# Nanobody substitutions against bacterial OsmC

Target, osmotically inducible protein OsmC: MEMNITYKDGKKFIATCRKHEVIIDQPIDNDGKDEGATPPELFIASLGSCIGVYVLAYCKNAGIKTEGMTINVKWEKAKNPDRIGEIKVDIKLQEDVGKRKAALLKVAEHCLIHNTILHQPKMEIEISTLG

Starting nanobody, numbered sequentially along the chain: QVQLQESGGGTVQPGGSLKLSCSAAPERSFMVIAMGWFRQAPGQEREFVAGIELYFAFPYYADSVKGRFTISRDNAMNAVYLQMNSVKAEDTAVYYCAAEAIDLEDDSKDSDIYWGQGTQVTVSS

Modelled complex:
Amino acid sequence: MEMNITYKDGKKFIATCRKHEVIIDQPIDNDGKDEGATPPELFIASLGSCIGVYVLAYCKNAGIKTEGMTINVKWEKAKNPDRIGEIKVDIKLQEDVGKRKAALLKVAEHCLIHNTILHQPKMEIEISTLG
Amino acid sequence: QVQLQESGGGTVQPGGSLKLSCSAAPERSFMVIAMGWFRQAPGQEREFVAGIELYFAFPYYADSVKGRFTISRDNAMNAVYLQMNSVKAEDTAVYYCAAEAIDLEDDSKDSDIYWGQGTQVTVSS
């Protein structure tokens, strides 16, 4: 799996994966042009949508209606080090899920991004010269 | 429980190709989230070969098989396939399908691994 991220100008980057581009920027009050989401916002978006994919898969198999599903994610900063320290996820469905609520919560907690956060990936960073 | 059914094992010449298949039949309270292949040669520990996360189709491979083997999944996410190319004598083993699944009715477990019966792959002249 590969993604290319290219600096453009100011604080703007373009991420390219397959045929898709994502514009990454900063708000104007942080010397950006507000032309795309920030890196922390994209991290939260990836988590929320990953939960959505897993919840959607469960609901399809269980016969639960998914029209109008929303996922609201709130987060707070922490220090030592500076990081996202608290994330609260609220999943709303049109239909009362009843006894299946516990199963839905368990499914949400097993999405790929959630597991990646809980099971620290091995990371390696290299710097080279374009030549 | 998650029942796994392998097929496609057999004898193949060095440098040849073979395709393994595995289908999953989980009970209603189980959700399979990843599937893959392990192998065990006589006198050896069972070793990881390849796996795939089912909802984003993330494949991953042991170093010994990268570039030679390809794992894929069925669109219905009930089966996985292992395309074995450029096989070598050291690929001779019993190949086990594995599935990572969550038991939606068990609040004490995160996930567990379920195993197939195994299928023999023999690389010989």

All structures and binding changes here were computed predictions, not experimental observations.

## Across the CDR loops

Predicted affinity for the target after F58M, P59N, L104K and S111G was greatly reduced. In the parent, binder F58 in CDR2 lay against target M1 and L112, and binder L104 in CDR3 against target Y58. Binder P59 and S111 only grazed target M1 and H110, respectively. The mutant could not be placed reliably on the target. A charge at a hydrophobic contact and two looser loops were plausible causes, but their effects could not be separated.

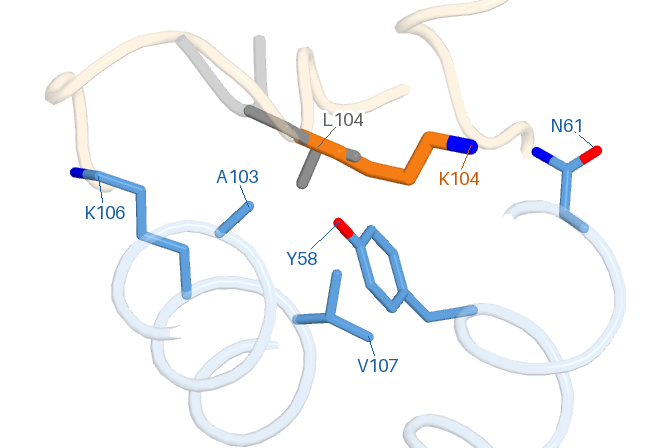
L104K is shown with target Y58, N61, A103, K106 and V107, with the old side chain in gray, the new one in orange and target residues in blue. In every panel, a dashed line is a polar contact in that particular model; the discussion ignores those that don't recur across predictions.

Against the parent, the mutant with I33T, E53Q, F56Y and D110M lost heavily on predicted affinity. Binder I33 in CDR1 had packed against target Y54, to which binder E53 made a hydrogen bond, while binder D110 had only brushed target K106 and H110. Binder F56 had sat among target C50, V53, Y54 and L112, a largely nonpolar patch that might have had little use for an added hydroxyl. No dependable binding mode emerged to test that idea.

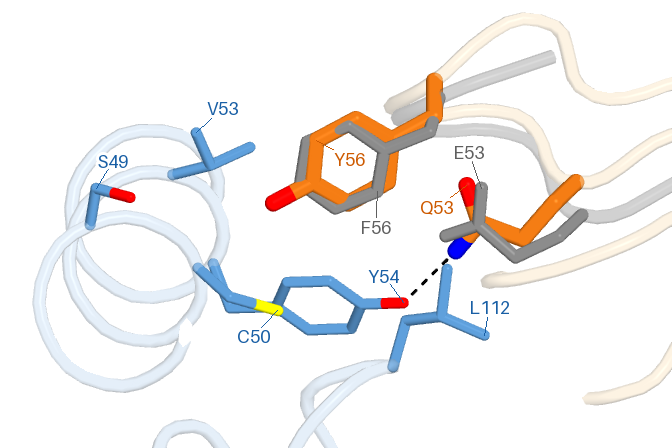
F56Y and E53Q are shown with target S49, C50, V53, Y54 and L112.

With I33H, F56S, F58L and L104F in the binder, affinity was expected to fall sharply. All four positions had supplied hydrophobic packing in the parent, and the mutant's position on the target was left uncertain. Serine at 56 probably covered little of the phenylalanine's patch, and histidine brought polarity next to target Y54, although neither was tested alone.

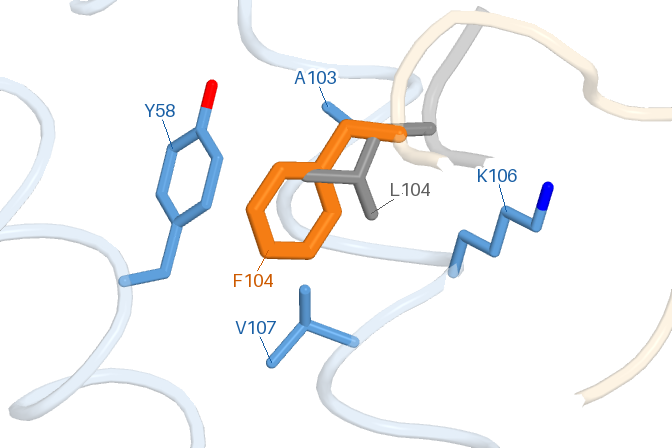
L104F is shown with target Y58, A103, K106 and V107.

For the mutant combining Y55P, I102T, L104F and S111G, the computed verdict was an impaired binder, and it sat differently on the target. Binder Y55 had covered target Y54 and A57, whereas proline reached only Y54. Threonine at 102 did not keep the isoleucine's hold on target V107 and H110, and G111 made no lasting contact. Binder F104 spread from target Y58 onto A103, K106, V107 and H110, and binder E27 and R28 found hydrogen bonds around target N61 and A62. However, binder M31 left target V107, I33 left target Y54, and D103 lost its backbone hydrogen bond to target K106. The new contacts apparently did not make up for those given up.

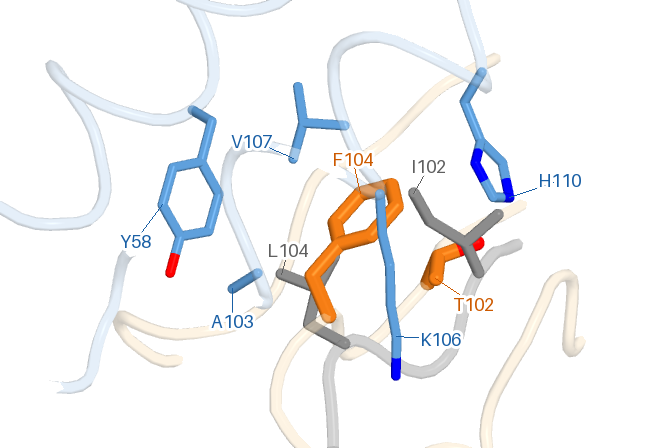
L104F and I102T are shown with target Y58, A103, K106, V107 and H110.

## CDR3 position 109

The K109N mutant was predicted to bind about as well as the parent. The binder's lysine had only skimmed target K106. Asparagine hydrogen-bonded to target E109, and met target H110 through both packing and a backbone hydrogen bond. Binder I102 moved from target V107 to K106, L104 picked up V107, and binder R28 came near the like-charged target R100. The added polar contacts brought no clear net gain, and the substitution was not kept.

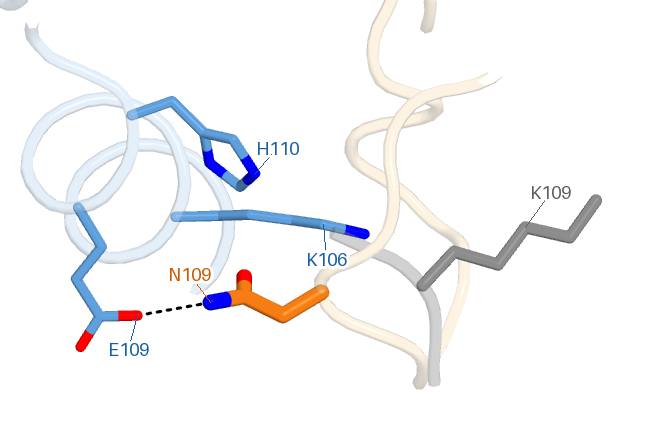
K109N is shown with target K106, E109 and H110.

Modelled affinity after K109V was essentially unchanged. Valine also made the backbone hydrogen bond to target H110, which needed no particular side chain. Binder I102 again traded target V107 for K106, while binder I33 reached target H110 and L104 reached target A103. That a nonpolar residue did as well as asparagine suggested that this side chain contributed little.

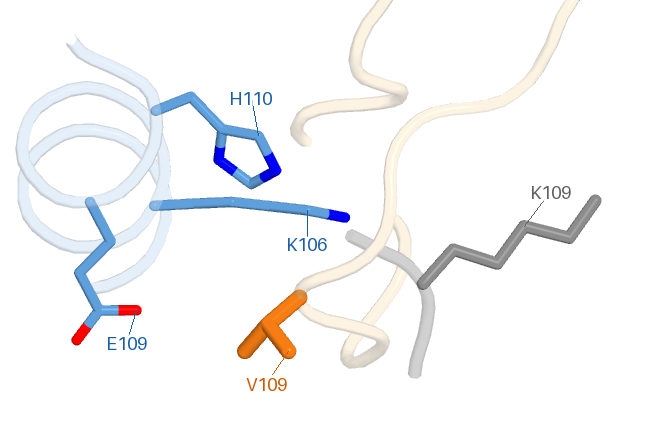
K109V is shown with target K106, E109 and H110, with the old binder superimposed on the new pose.

Against the parent, K109D roughly tied on predicted affinity. Aspartate formed the same backbone hydrogen bond to target H110 but put a negative charge near target E109, and binder L104 took over target V107 from I102. Even charge reversal was tolerated, perhaps because water screened this part of the interface. The parent kept its lysine.

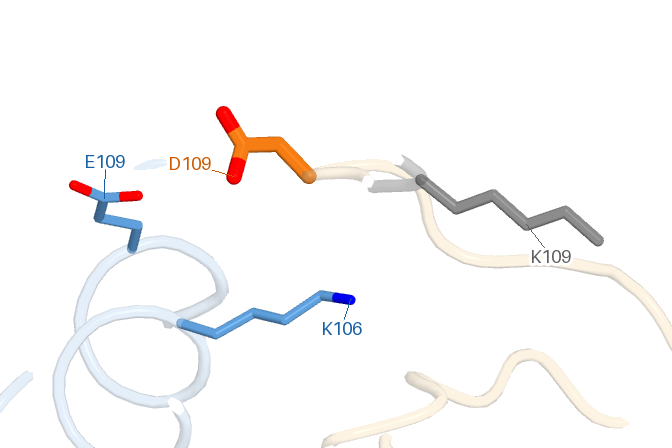
K109D is shown with target K106 and E109.

## CDR2 and the CDR3 aspartates

With E53P, Y55R, D103S and D110L, the binder's affinity was expected to drop steeply. Proline could not supply the side-chain hydrogen bond from binder E53 to target Y54, and arginine put a charge where Y55 had rested on target Y54 and A57. In CDR3, D103 had made a backbone hydrogen bond to target K106, and D110 had been marginal. The CDR2 changes seemed the likelier cause, but no trustworthy complex was obtained to check this.

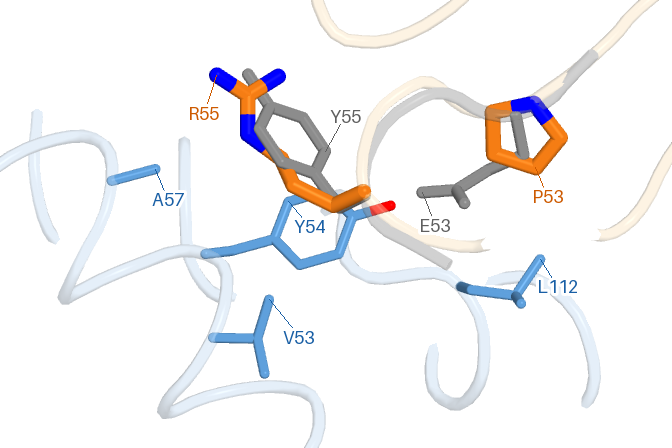
Y55R and E53P are shown with target V53, Y54, A57 and L112.

The computed verdict on F56S, D103N, D106M and D110A together was a severely impaired binder, with no reliable placement on the target. Binder D103 and D106 had both made backbone hydrogen bonds to target K106, which their replacements could in principle have kept. Removing the binder's F56 ring from target C50, V53, Y54 and L112 was the more obvious suspect, although three negative charges went with it.

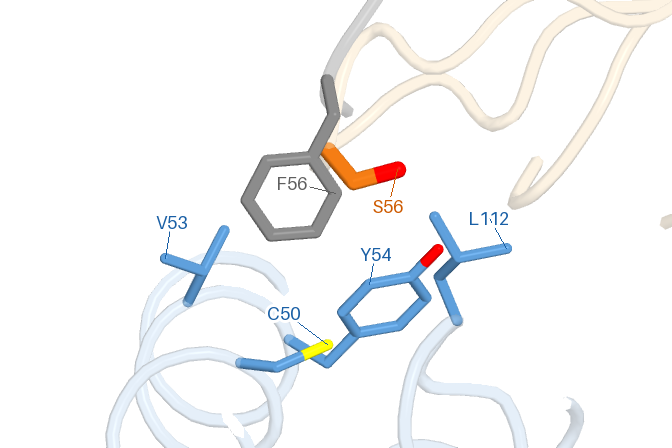
F56S is shown with target C50, V53, Y54 and L112.

Taken alone, D103N gave as good a predicted binder as the parent. Asparagine, similar in shape but neutral, preserved the backbone hydrogen bond to target K106. The charge at binder 103 thus appeared dispensable, and this substitution alone did not account for the preceding loss. It was not carried forward.

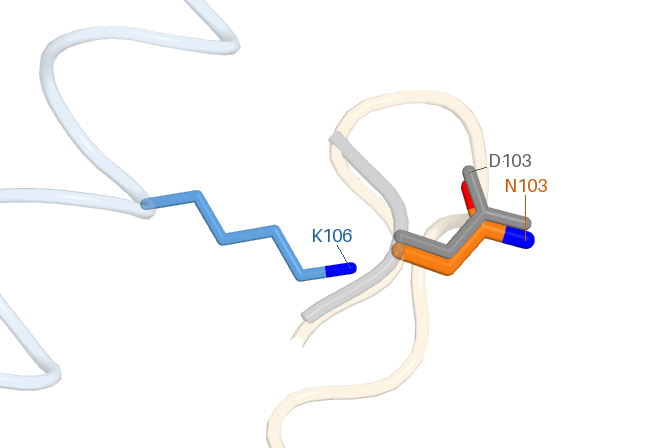
D103N is shown with target K106.

## CDR1 and CDR3

Predicted affinity after M31F was improved. The methionine in CDR1 had packed only against target V107, whereas phenylalanine also reached target A57 and Y58. Nearby, binder E53 gained packing on target Y54, I102 on K106 and L104 on A103. A broad, rigid ring probably filled the hydrophobic space between these helical residues better than a flexible chain. This mutant became the parent.

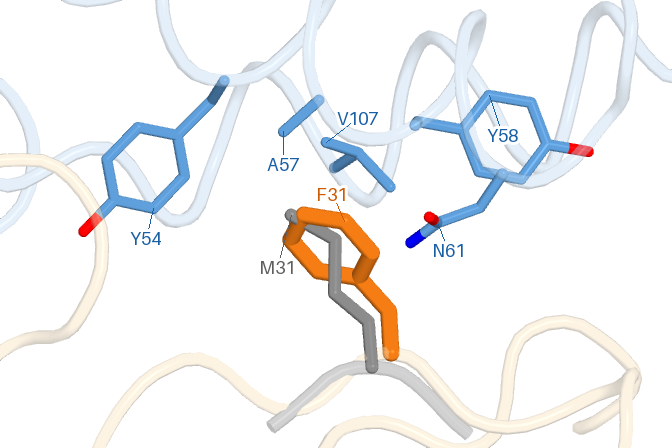
M31F is shown with target Y54, A57, Y58, N61 and V107.

Against the new parent, the mutant with I33L, D106S, K109N and S111P won on predicted affinity. Binder L33 stayed on target Y54 and extended to H110, and P111 packed against that same histidine, which serine had hardly reached. Binder S106 kept the backbone hydrogen bond to target K106, and L104 added packing there. In the M31F parent, binder K109 had formed a salt bridge with target E109; asparagine replaced it with a hydrogen bond and retained the backbone bond to target H110.

Closer packing around target H110, perhaps with a CDR3 stiffened by proline, was a reasonable explanation. K109N had been neutral in the starting design, but no one substitution could be credited here. All four were carried forward.

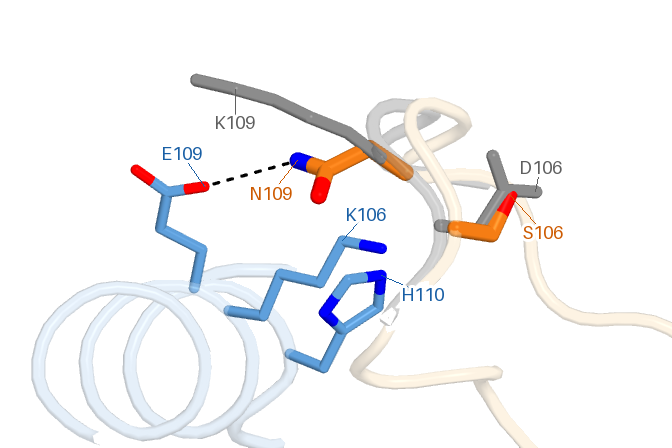
K109N and D106S are shown with target K106, E109 and H110.

## The CDR2 aromatics

Once the binder carried F56I, its affinity was expected to fall. Isoleucine still touched target C50, V53, Y54 and L112, and binder F58 regained packing on L112, so the contacts alone did not explain the loss. The smaller, branched side chain may have fitted the patch less closely than a flat ring. The parent kept F56.

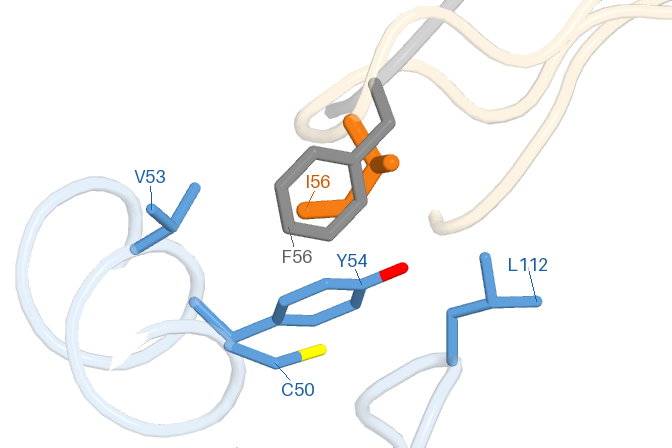
F56I is shown with target C50, V53, Y54 and L112.

For Y55W, the computed verdict was an impaired binder. Tryptophan lay against target Y54 and A57, just as tyrosine had, so its extra bulk found no new partner. The contacts gave no clear reason for the decline, and tyrosine was retained.

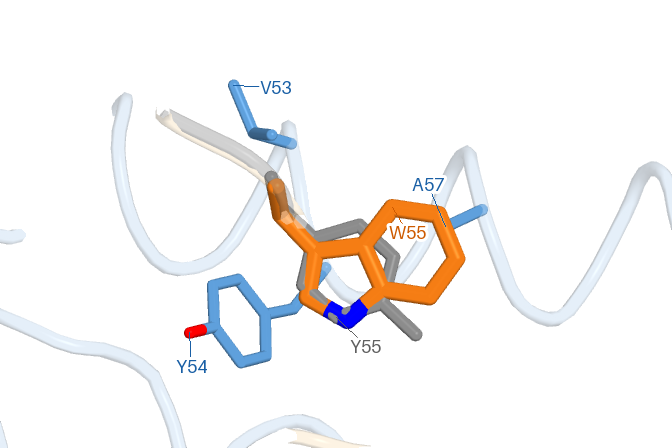
Y55W is shown with target V53, Y54 and A57.

The mutant with F31Y, Y55F, F56W and F58M was predicted to be a far worse binder than the parent. Binder F31 had packed on target Y54, A57, Y58 and V107, but tyrosine only grazed Y54 and V107. Binder W56 gained a hydrogen bond to target Y54 while losing C50, F55 added target V53, and M58 lay on target L112 instead of M1. Binder L33 also came off target Y54, and I102 off target K106. The added hydroxyl at 31 and the larger ring at 56 may have disturbed a close fit, though neither was isolated.

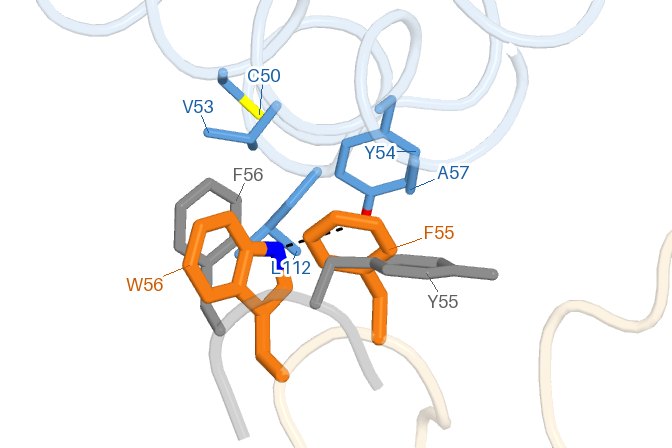
F56W and Y55F are shown with target C50, V53, Y54, A57 and L112.

## The whole interface

The best design carried M31F, I33L, D106S, K109N and S111P. It was predicted to bind far better than the starting nanobody, with moderate confidence in its modelled interface.

Final sequence: QVQLQESGGGTVQPGGSLKLSCSAAPERSFFVLAMGWFRQAPGQEREFVAGIELYFAFPYYADSVKGRFTISRDNAMNAVYLQMNSVKAEDTAVYYCAAEAIDLESDSNDPDIYWGQGTQVTVSS

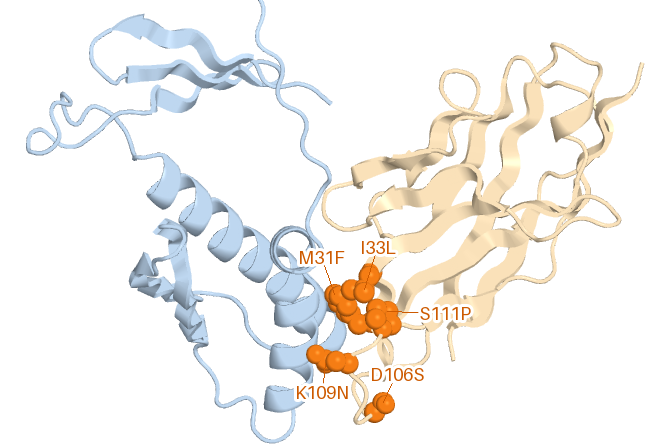
The final complex is shown with the target in pale blue, the binder in pale orange and the side chains that differ from the start as orange spheres.

The predictions favored close hydrophobic coverage of the target's helices, especially around Y54. That meant phenylalanine at binder 31 against target Y54, A57, Y58 and V107, and another at 56 against target C50, V53, Y54 and L112. Binder Y55 and the hydrogen-bonding E53 also met target Y54, while F58 covered target M1. Nonpolar L33, I102 and P111 surrounded target H110, and L104 spanned target Y58, A103, K106 and V107. Of these positions, only 31, 55 and 56 were tested singly.

Along target K106, E109 and H110, the predictions favored backbone hydrogen bonds from binder 103, 106, 108 and 109, with little need for a particular charge at 103 or 109. They argued against isoleucine at 56, tryptophan at 55 and, less certainly, combinations that put small, polar or charged residues at the hydrophobic contacts.